# Fitting a nanobody to the glycine cleavage system H protein

The target was the glycine cleavage system H protein, a small lipoyl carrier that shuttles intermediates during glycine breakdown. The modelled site lay mainly on its beta strands, where valines and a tyrosine sat among acidic side chains.

Target sequence: MSDIPGDLKFLKSHEWVRIEDNNRAIVGISDHAQNLLGDLVYVELPNIGDHLDAGTTAAVIESVKAASDIYSPVTGKVIEVNTTLSDKPETINEDPYGEGWIMVIEMQAPEEISDLLSPDDYTKVLESDEH

Starting nanobody, 120 residues: QVQLQESGGGLVQPGGSLRLSCAASGSTSGIIYTGWYRQDPGKGRELVALIAKNGRTHYAGSVKGRFTISRDNAKNTVYLEMSSLKPEDTAVYYCNARVKIARGQFEDFWGQGTQVTVSS

A model of the two together, with the target as the first chain:
Amino acid sequence: MSDIPGDLKFLKSHEWVRIEDNNRAIVGISDHAQNLLGDLVYVELPNIGDHLDAGTTAAVIESVKAASDIYSPVTGKVIEVNTTLSDKPETINEDPYGEGWIMVIEMQAPEEISDLLSPDDYTKVLESDEH
Amino acid sequence: QVQLQESGGGLVQPGGSLRLSCAASGSTSGIIYTGWYRQDPGKGRELVALIAKNGRTHYAGSVKGRFTISRDNAKNTVYLEMSSLKPEDTAVYYCNARVKIARGQFEDFWGQGTQVTVSS
């Protein structure tokens, strides 16, 4: 059982969110997600300034095994993207909760945070679902 | 829009070596990775080796240590150096390029295939 950071929120689709001051939401994918995907070979990042609705596709990840959409956990505007992933997509495999962050969203609807999974609830998802 | 031409297949004895080439032409700037797959009749294609745009390589476990993938950007050509070949490596080998054709849209292009036969 991999460690689930206690300061994050999650989607069932395995995105994590770190909520920070000034309505900033940092988004990445969980350790479980990067294990399922395998070695990443390409990340298509969103553009700074893009508007995202919660639950819509924000980024695309390509691995040796599969392609996967990365969904926005919250509604808001993309204010930062991790440009390191353009050259080193494997950073997500190596440090999914740290240097492997994908984007920062300025939340327009902070009440949406209550819809996200706690670390305990996400752990239950992992225990009941192999994929 | 991307055309791939394989060459270098043939008949070889167990323990032998071959070098496969995959020359790419057309609109190659969108390629995110190039790789080699192989296929037995009646089965799906199995990944053999892949080289990403940034030069990282990935290998199937069954070929790791025996096969080497490399790229010559000046010639738009990807190579598969195969050594210590076994009868199990007998297959049609296909070159594949995965290409970003638009935002969020990707397409696979395949070559015609080249036969590798390993038999005594």

The target's Val41, Tyr42, Val60 and Val64 offered packing surfaces to the nanobody's three binding loops (CDR1 to CDR3), while its Asp39, Glu44, Asp50, Glu62 and Glu90 supplied negative charge. Numbering runs sequentially along each chain, without an antibody scheme.

All structures and binding outcomes here were predicted computationally, and none was measured in an assay. A script built each candidate by making replacements in the template, the best design up to that point, and the two were then compared.

## 1. Y33R, L50I, R103K and G104A

The binder's Tyr33 and Leu50 rested on the target's Val41 and Val64, respectively. Its Arg103 formed a salt bridge with target Asp50, and its Gly104 backbone hydrogen-bonded to target Glu44. The candidate was predicted to bind far worse. It had no reliable pose, so no single replacement could be blamed.

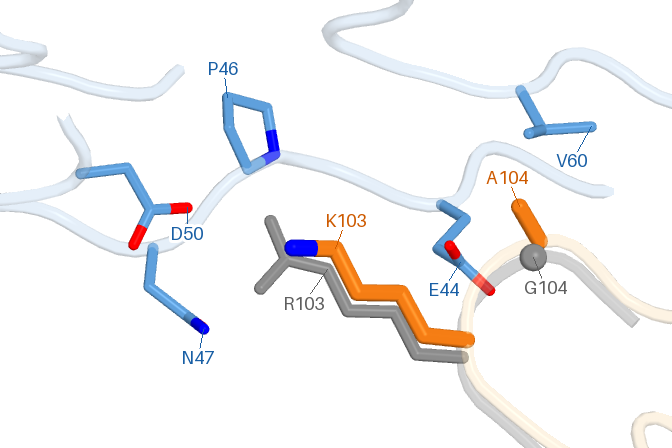
R103K and G104A overlaid on the template's pose, with old side chains gray, new ones orange, and target residues including Glu44 and Asp50 blue. In every panel, a dashed line is a polar contact in that particular model; the text counts only contacts that most of the models share.

## 2. H58R

His58 in CDR2 hydrogen-bonded to the target's Asp39 and lay against Val41 and Val64. Arginine here was predicted to be strongly deleterious, and the complex became uncertain. Despite the nearby acid, a long, flexible cation may have been a poor substitute for a flat ring against two valines.

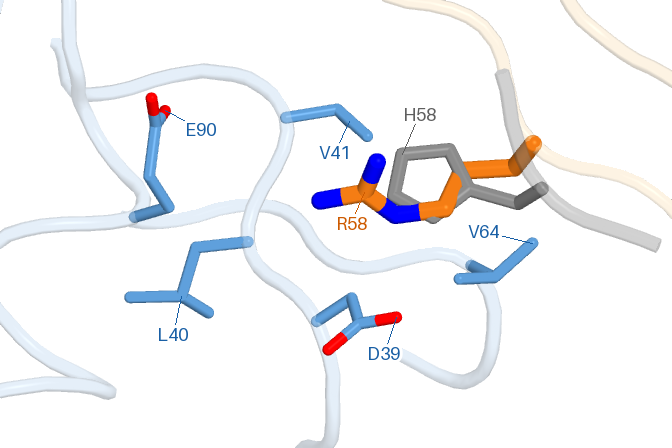
H58R beside target Asp39, Val41 and Val64.

## 3. L50M

Leu50 in CDR2 made a hydrophobic contact with target Val64. With methionine, the nanobody was predicted to bind worse. No dependable pose emerged, but since both residues are nonpolar, shape or flexibility probably mattered.

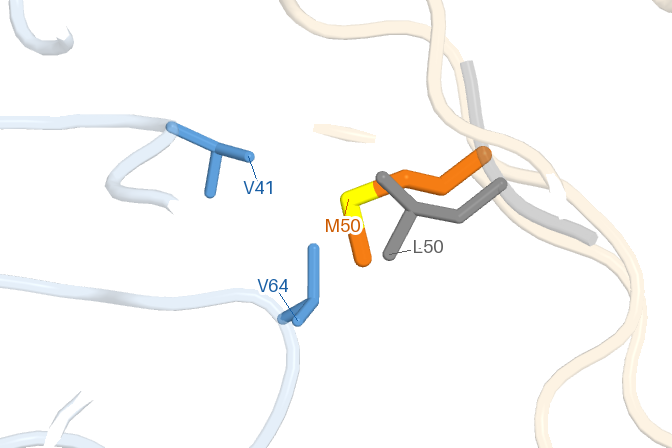
L50M near target Val41 and Val64.

## 4. I32V, H58R, A102P and R103K

Ile32 in CDR1 touched the target's Tyr42 and Glu62, and Ala102 in CDR3 grazed Glu44. His58 and Arg103 engaged target Asp39 and Asp50, respectively. Together the replacements were predicted to be strongly deleterious, leaving no credible pose. H58R, already damaging alone, could have been enough.

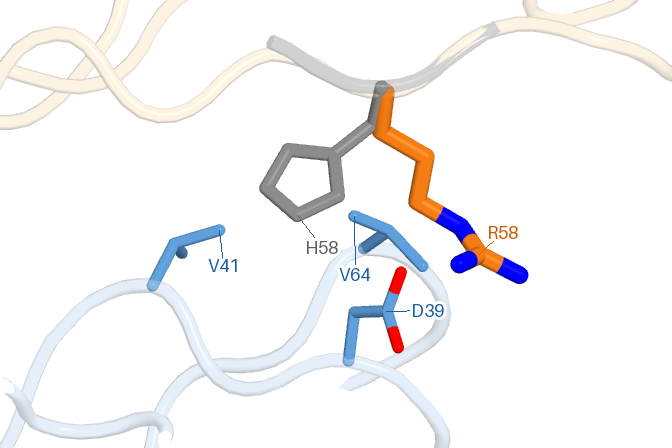
H58R superimposed on the template's pose, with target Asp39, Val41 and Val64.

## 5. I32F, A52L, R98Y and F106S

The binder's Ile32 and Phe106 both met target Tyr42 and Glu62, with Phe106 also covering Val60. Ala52 sat on target Val41, and Arg98 paired with Glu62. This candidate was predicted to bind much worse and could not be placed reliably. Losing a charge pair and the Phe106 ring, while enlarging two packed residues, plausibly disrupted the center of the interface.

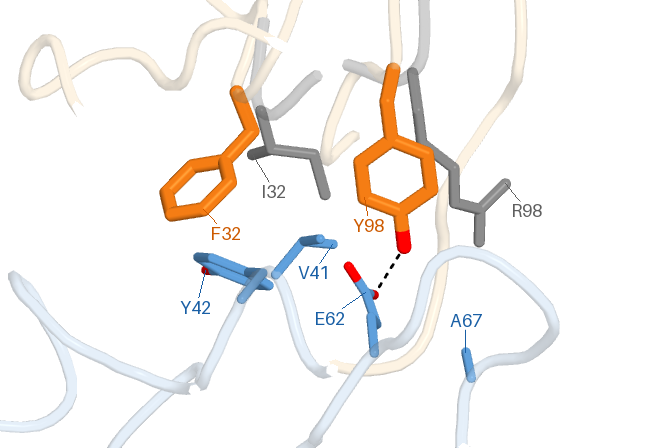
I32F and R98Y near target Tyr42 and Glu62.

## 6. G104Y

Gly104 in CDR3 reached the target only through its backbone hydrogen bond to Glu44. Tyrosine was predicted to be beneficial, and this candidate became the template. Tyr104 kept that bond, settled against the target's Glu44, Thr57, Ala58, Ala59 and Val60, and hydrogen-bonded to the Ala58 backbone. The gain likely came from covering unused surface with a ring anchored by its hydroxyl.

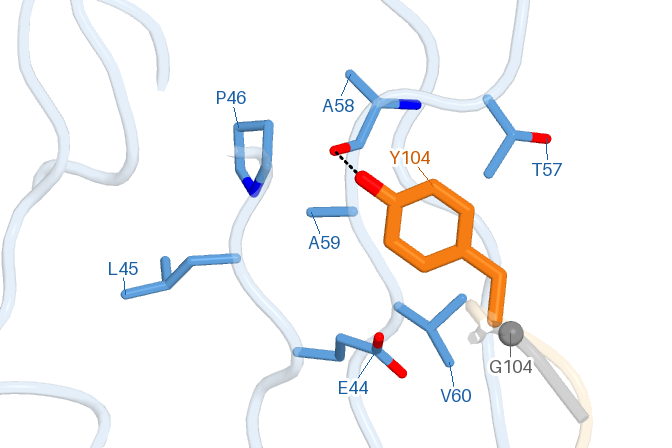
G104Y with target Glu44 and the stretch from Thr57 to Val60.

## 7. L50F, R56P, R103N and Y104F

Leu50 touched target Val64, Arg56 and Arg103 paired with target Glu90 and Asp50, and Tyr104 bonded to target Ala58. The set was predicted to be highly deleterious. No trustworthy pose remained, perhaps because two positive charges and the tyrosine hydroxyl disappeared at once.

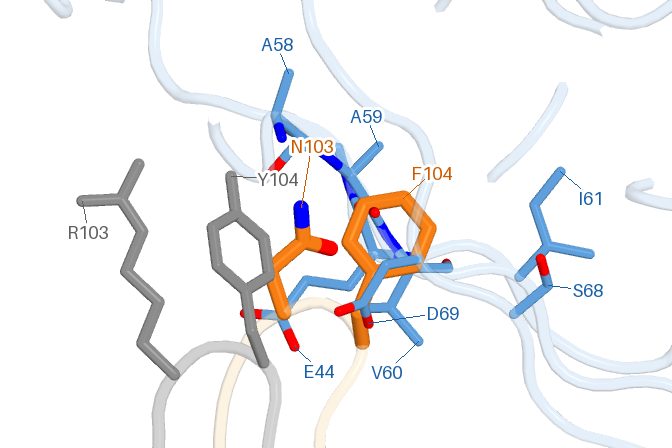
Y104F and R103N overlaid on the template's pose, near target Glu44, Ala58 and Val60.

## 8. Y33N, R98K, Y104M and F106I

The rings of Tyr33, Tyr104 and Phe106 covered target residues including Val41, Ala58 and Tyr42, respectively, while Arg98 paired with target Glu62. Binding was predicted to be far worse, with the pose unresolved. Removing three aromatic side chains probably cost packing, though their effects could not be separated.

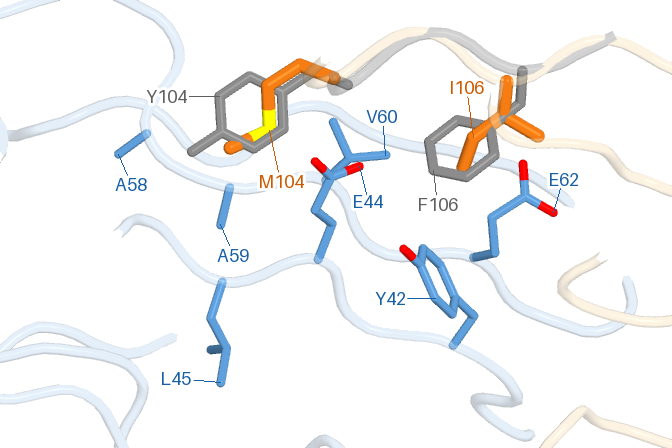
Y104M and F106I beside target Tyr42, Glu44 and Val60.

## 9. R103W

Arg103 in CDR3 formed the salt bridge to target Asp50. Tryptophan was predicted to be strongly deleterious and gave no reliable complex. As a lone replacement, it suggested that the charge pair was important, although the bulky indole may also have fitted badly.

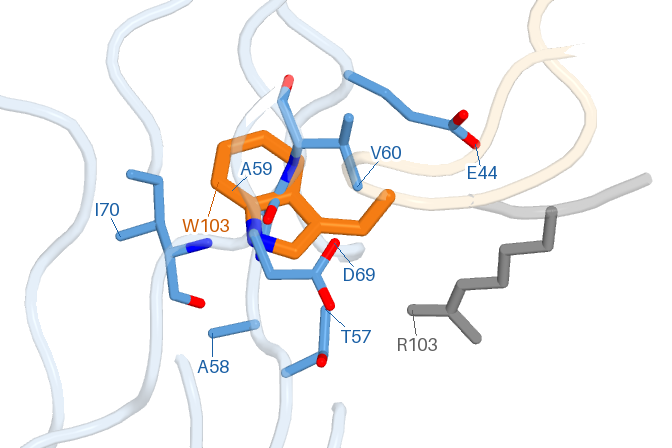
R103W laid over the template's pose, with target Glu44, Ala58 and Val60.

## 10. Y33F and R98K

Tyr33 in CDR1 leaned on target Val41, and Arg98 in CDR3 paired with target Glu62. The candidate was predicted to bind far worse, and its contacts were too uncertain to explain why. Lysine keeps the charge but may have lacked arginine's reach and hydrogen-bond geometry.

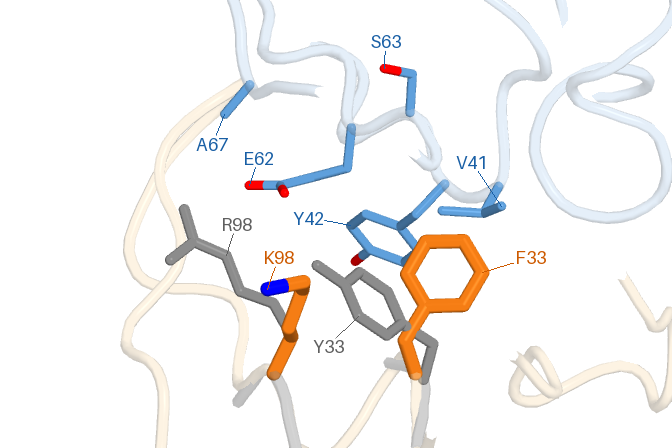
Y33F and R98K superimposed on the template's pose, near target Val41 and Glu62.

## 11. I32V and R103Y

Ile32 lay against the target's Tyr42 and Glu62, and Arg103 bridged to its Asp50. Changing both was predicted to be very deleterious. The pose was again uncertain. Loss of the salt bridge was a plausible cause, as with R103W, though shortening Ile32 may have contributed.

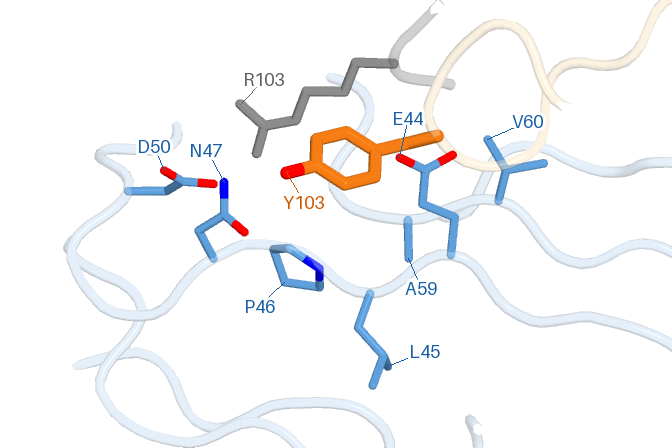
R103Y overlaid on the template's pose, near target Pro46, Asn47 and Asp50.

## 12. Y33F and H58Y

Tyr33 and His58 shared target Val41, with His58 also touching Val64 and hydrogen-bonding to Asp39. This pair was predicted to bind better, and both replacements entered the template.

Phe33 stayed on Val41. Tyr58 retained histidine's packing partners but hydrogen-bonded to the backbone of target Leu40 instead, and the binder's Phe106 gained contact with Glu44. A longer aromatic side chain at 58 may have suited this patch, although neither replacement was tested alone. The acceptance of Phe33 also pointed to R98K as the likelier problem in candidate 10.

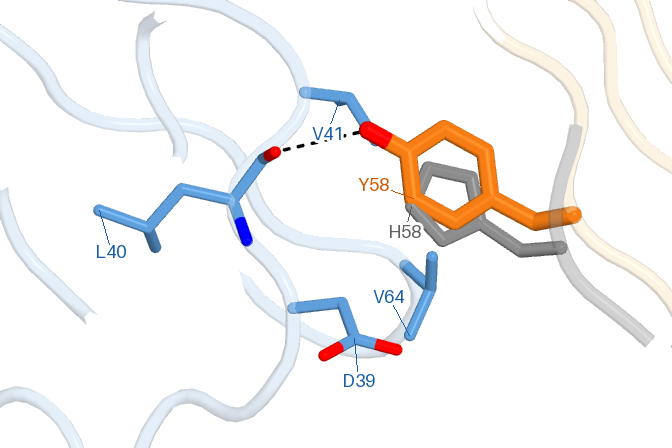
H58Y with target Asp39, Leu40, Val41 and Val64.

## 13. Y58V

Tyr58 spanned the target's Asp39, Val41 and Val64 and bonded to Leu40. Valine was predicted to be deleterious. It reached only Val64, and binder Phe106 lost its Glu44 contact. Binder Arg56 picked up a salt bridge to Asp39 and a hydrogen bond to the Leu40 backbone, apparently too little to offset the missing ring.

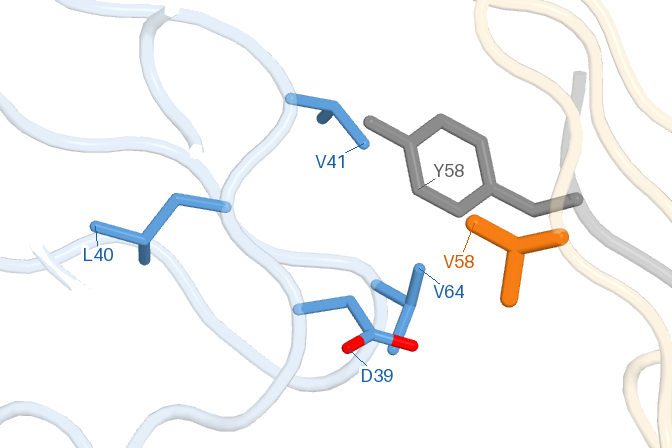
Y58V beside target Asp39, Leu40, Val41 and Val64.

## 14. Y104N

Tyr104 covered target Glu44 and the stretch from Thr57 to Val60. With asparagine, the nanobody was predicted to bind far worse and had no dependable pose. Since glycine had supported a pose, lost packing was probably only part of the cause. A short polar amide may also have been costly to bury there.

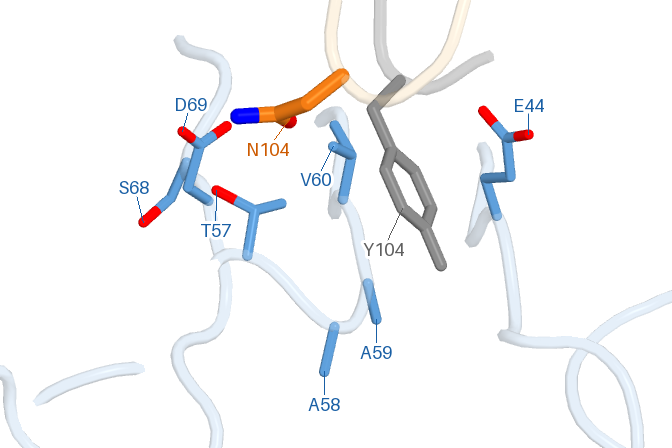
Y104N laid over the template's pose, with target Glu44, Ala58 and Val60.

## 15. A52P, K53I, R56K and F106Y

In CDR2, Ala52 now only brushed target Val41, Lys53 had no consistent partner, and Arg56 paired with target Glu90. Phe106 in CDR3 touched the target's Tyr42, Glu44, Val60 and Glu62. The combination was predicted to be beneficial and was kept.

Pro52 rested on Val41, Ile53 reached Tyr42, and Lys56 preserved the Glu90 salt bridge. Tyr106 remained on Tyr42 and Val60, lost the Glu62 contact and hydrogen-bonded to Glu44. Added nonpolar packing and the new hydroxyl may both have helped, but no replacement could be credited individually.

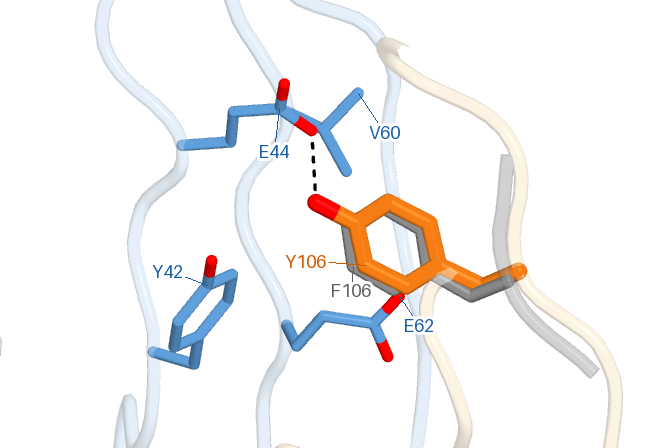
F106Y among target Tyr42, Glu44, Val60 and Glu62.

## What the predictions favored

Candidate 15 was the best design overall, carrying Y33F, A52P, K53I, R56K, H58Y, G104Y and F106Y. It was predicted to bind far better than the starting nanobody, with a confidently modelled interface.

Final sequence: QVQLQESGGGLVQPGGSLRLSCAASGSTSGIIFTGWYRQDPGKGRELVALIPINGKTYYAGSVKGRFTISRDNAKNTVYLEMSSLKPEDTAVYYCNARVKIARYQYEDFWGQGTQVTVSS

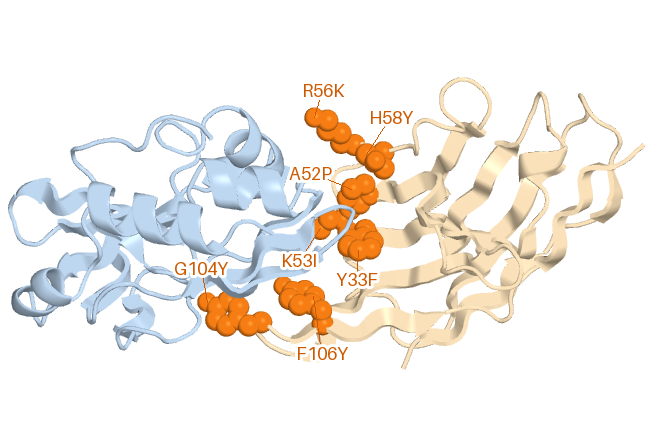
The whole final complex, with the target pale blue, the binder pale orange and side chains that differ from the start as orange spheres.

The predictions favored aromatic rings over the target's small nonpolar residues. Evidence was clearest for tyrosine at binder position 104, against target Thr57 to Val60, and at 58, against target Asp39 and Val64. The binder's Ile32, Phe33, Leu50, Pro52, Ile53 and Tyr106 completed the packing around target Val41 and Tyr42, though most were tested only in combination.

They also favored positive partners for the target's acids: binder Arg98 for Glu62, Arg103 for Asp50, lysine or arginine at 56 for Glu90, and Lys100, which was never varied, for Glu44.

Single replacements argued against arginine or valine at 58, methionine at 50, tryptophan at 103 and asparagine at 104. Every candidate that replaced Arg98 or Arg103, even with lysine, was predicted to bind far worse. Most of those carried other changes too, but the predictions favored keeping both arginines.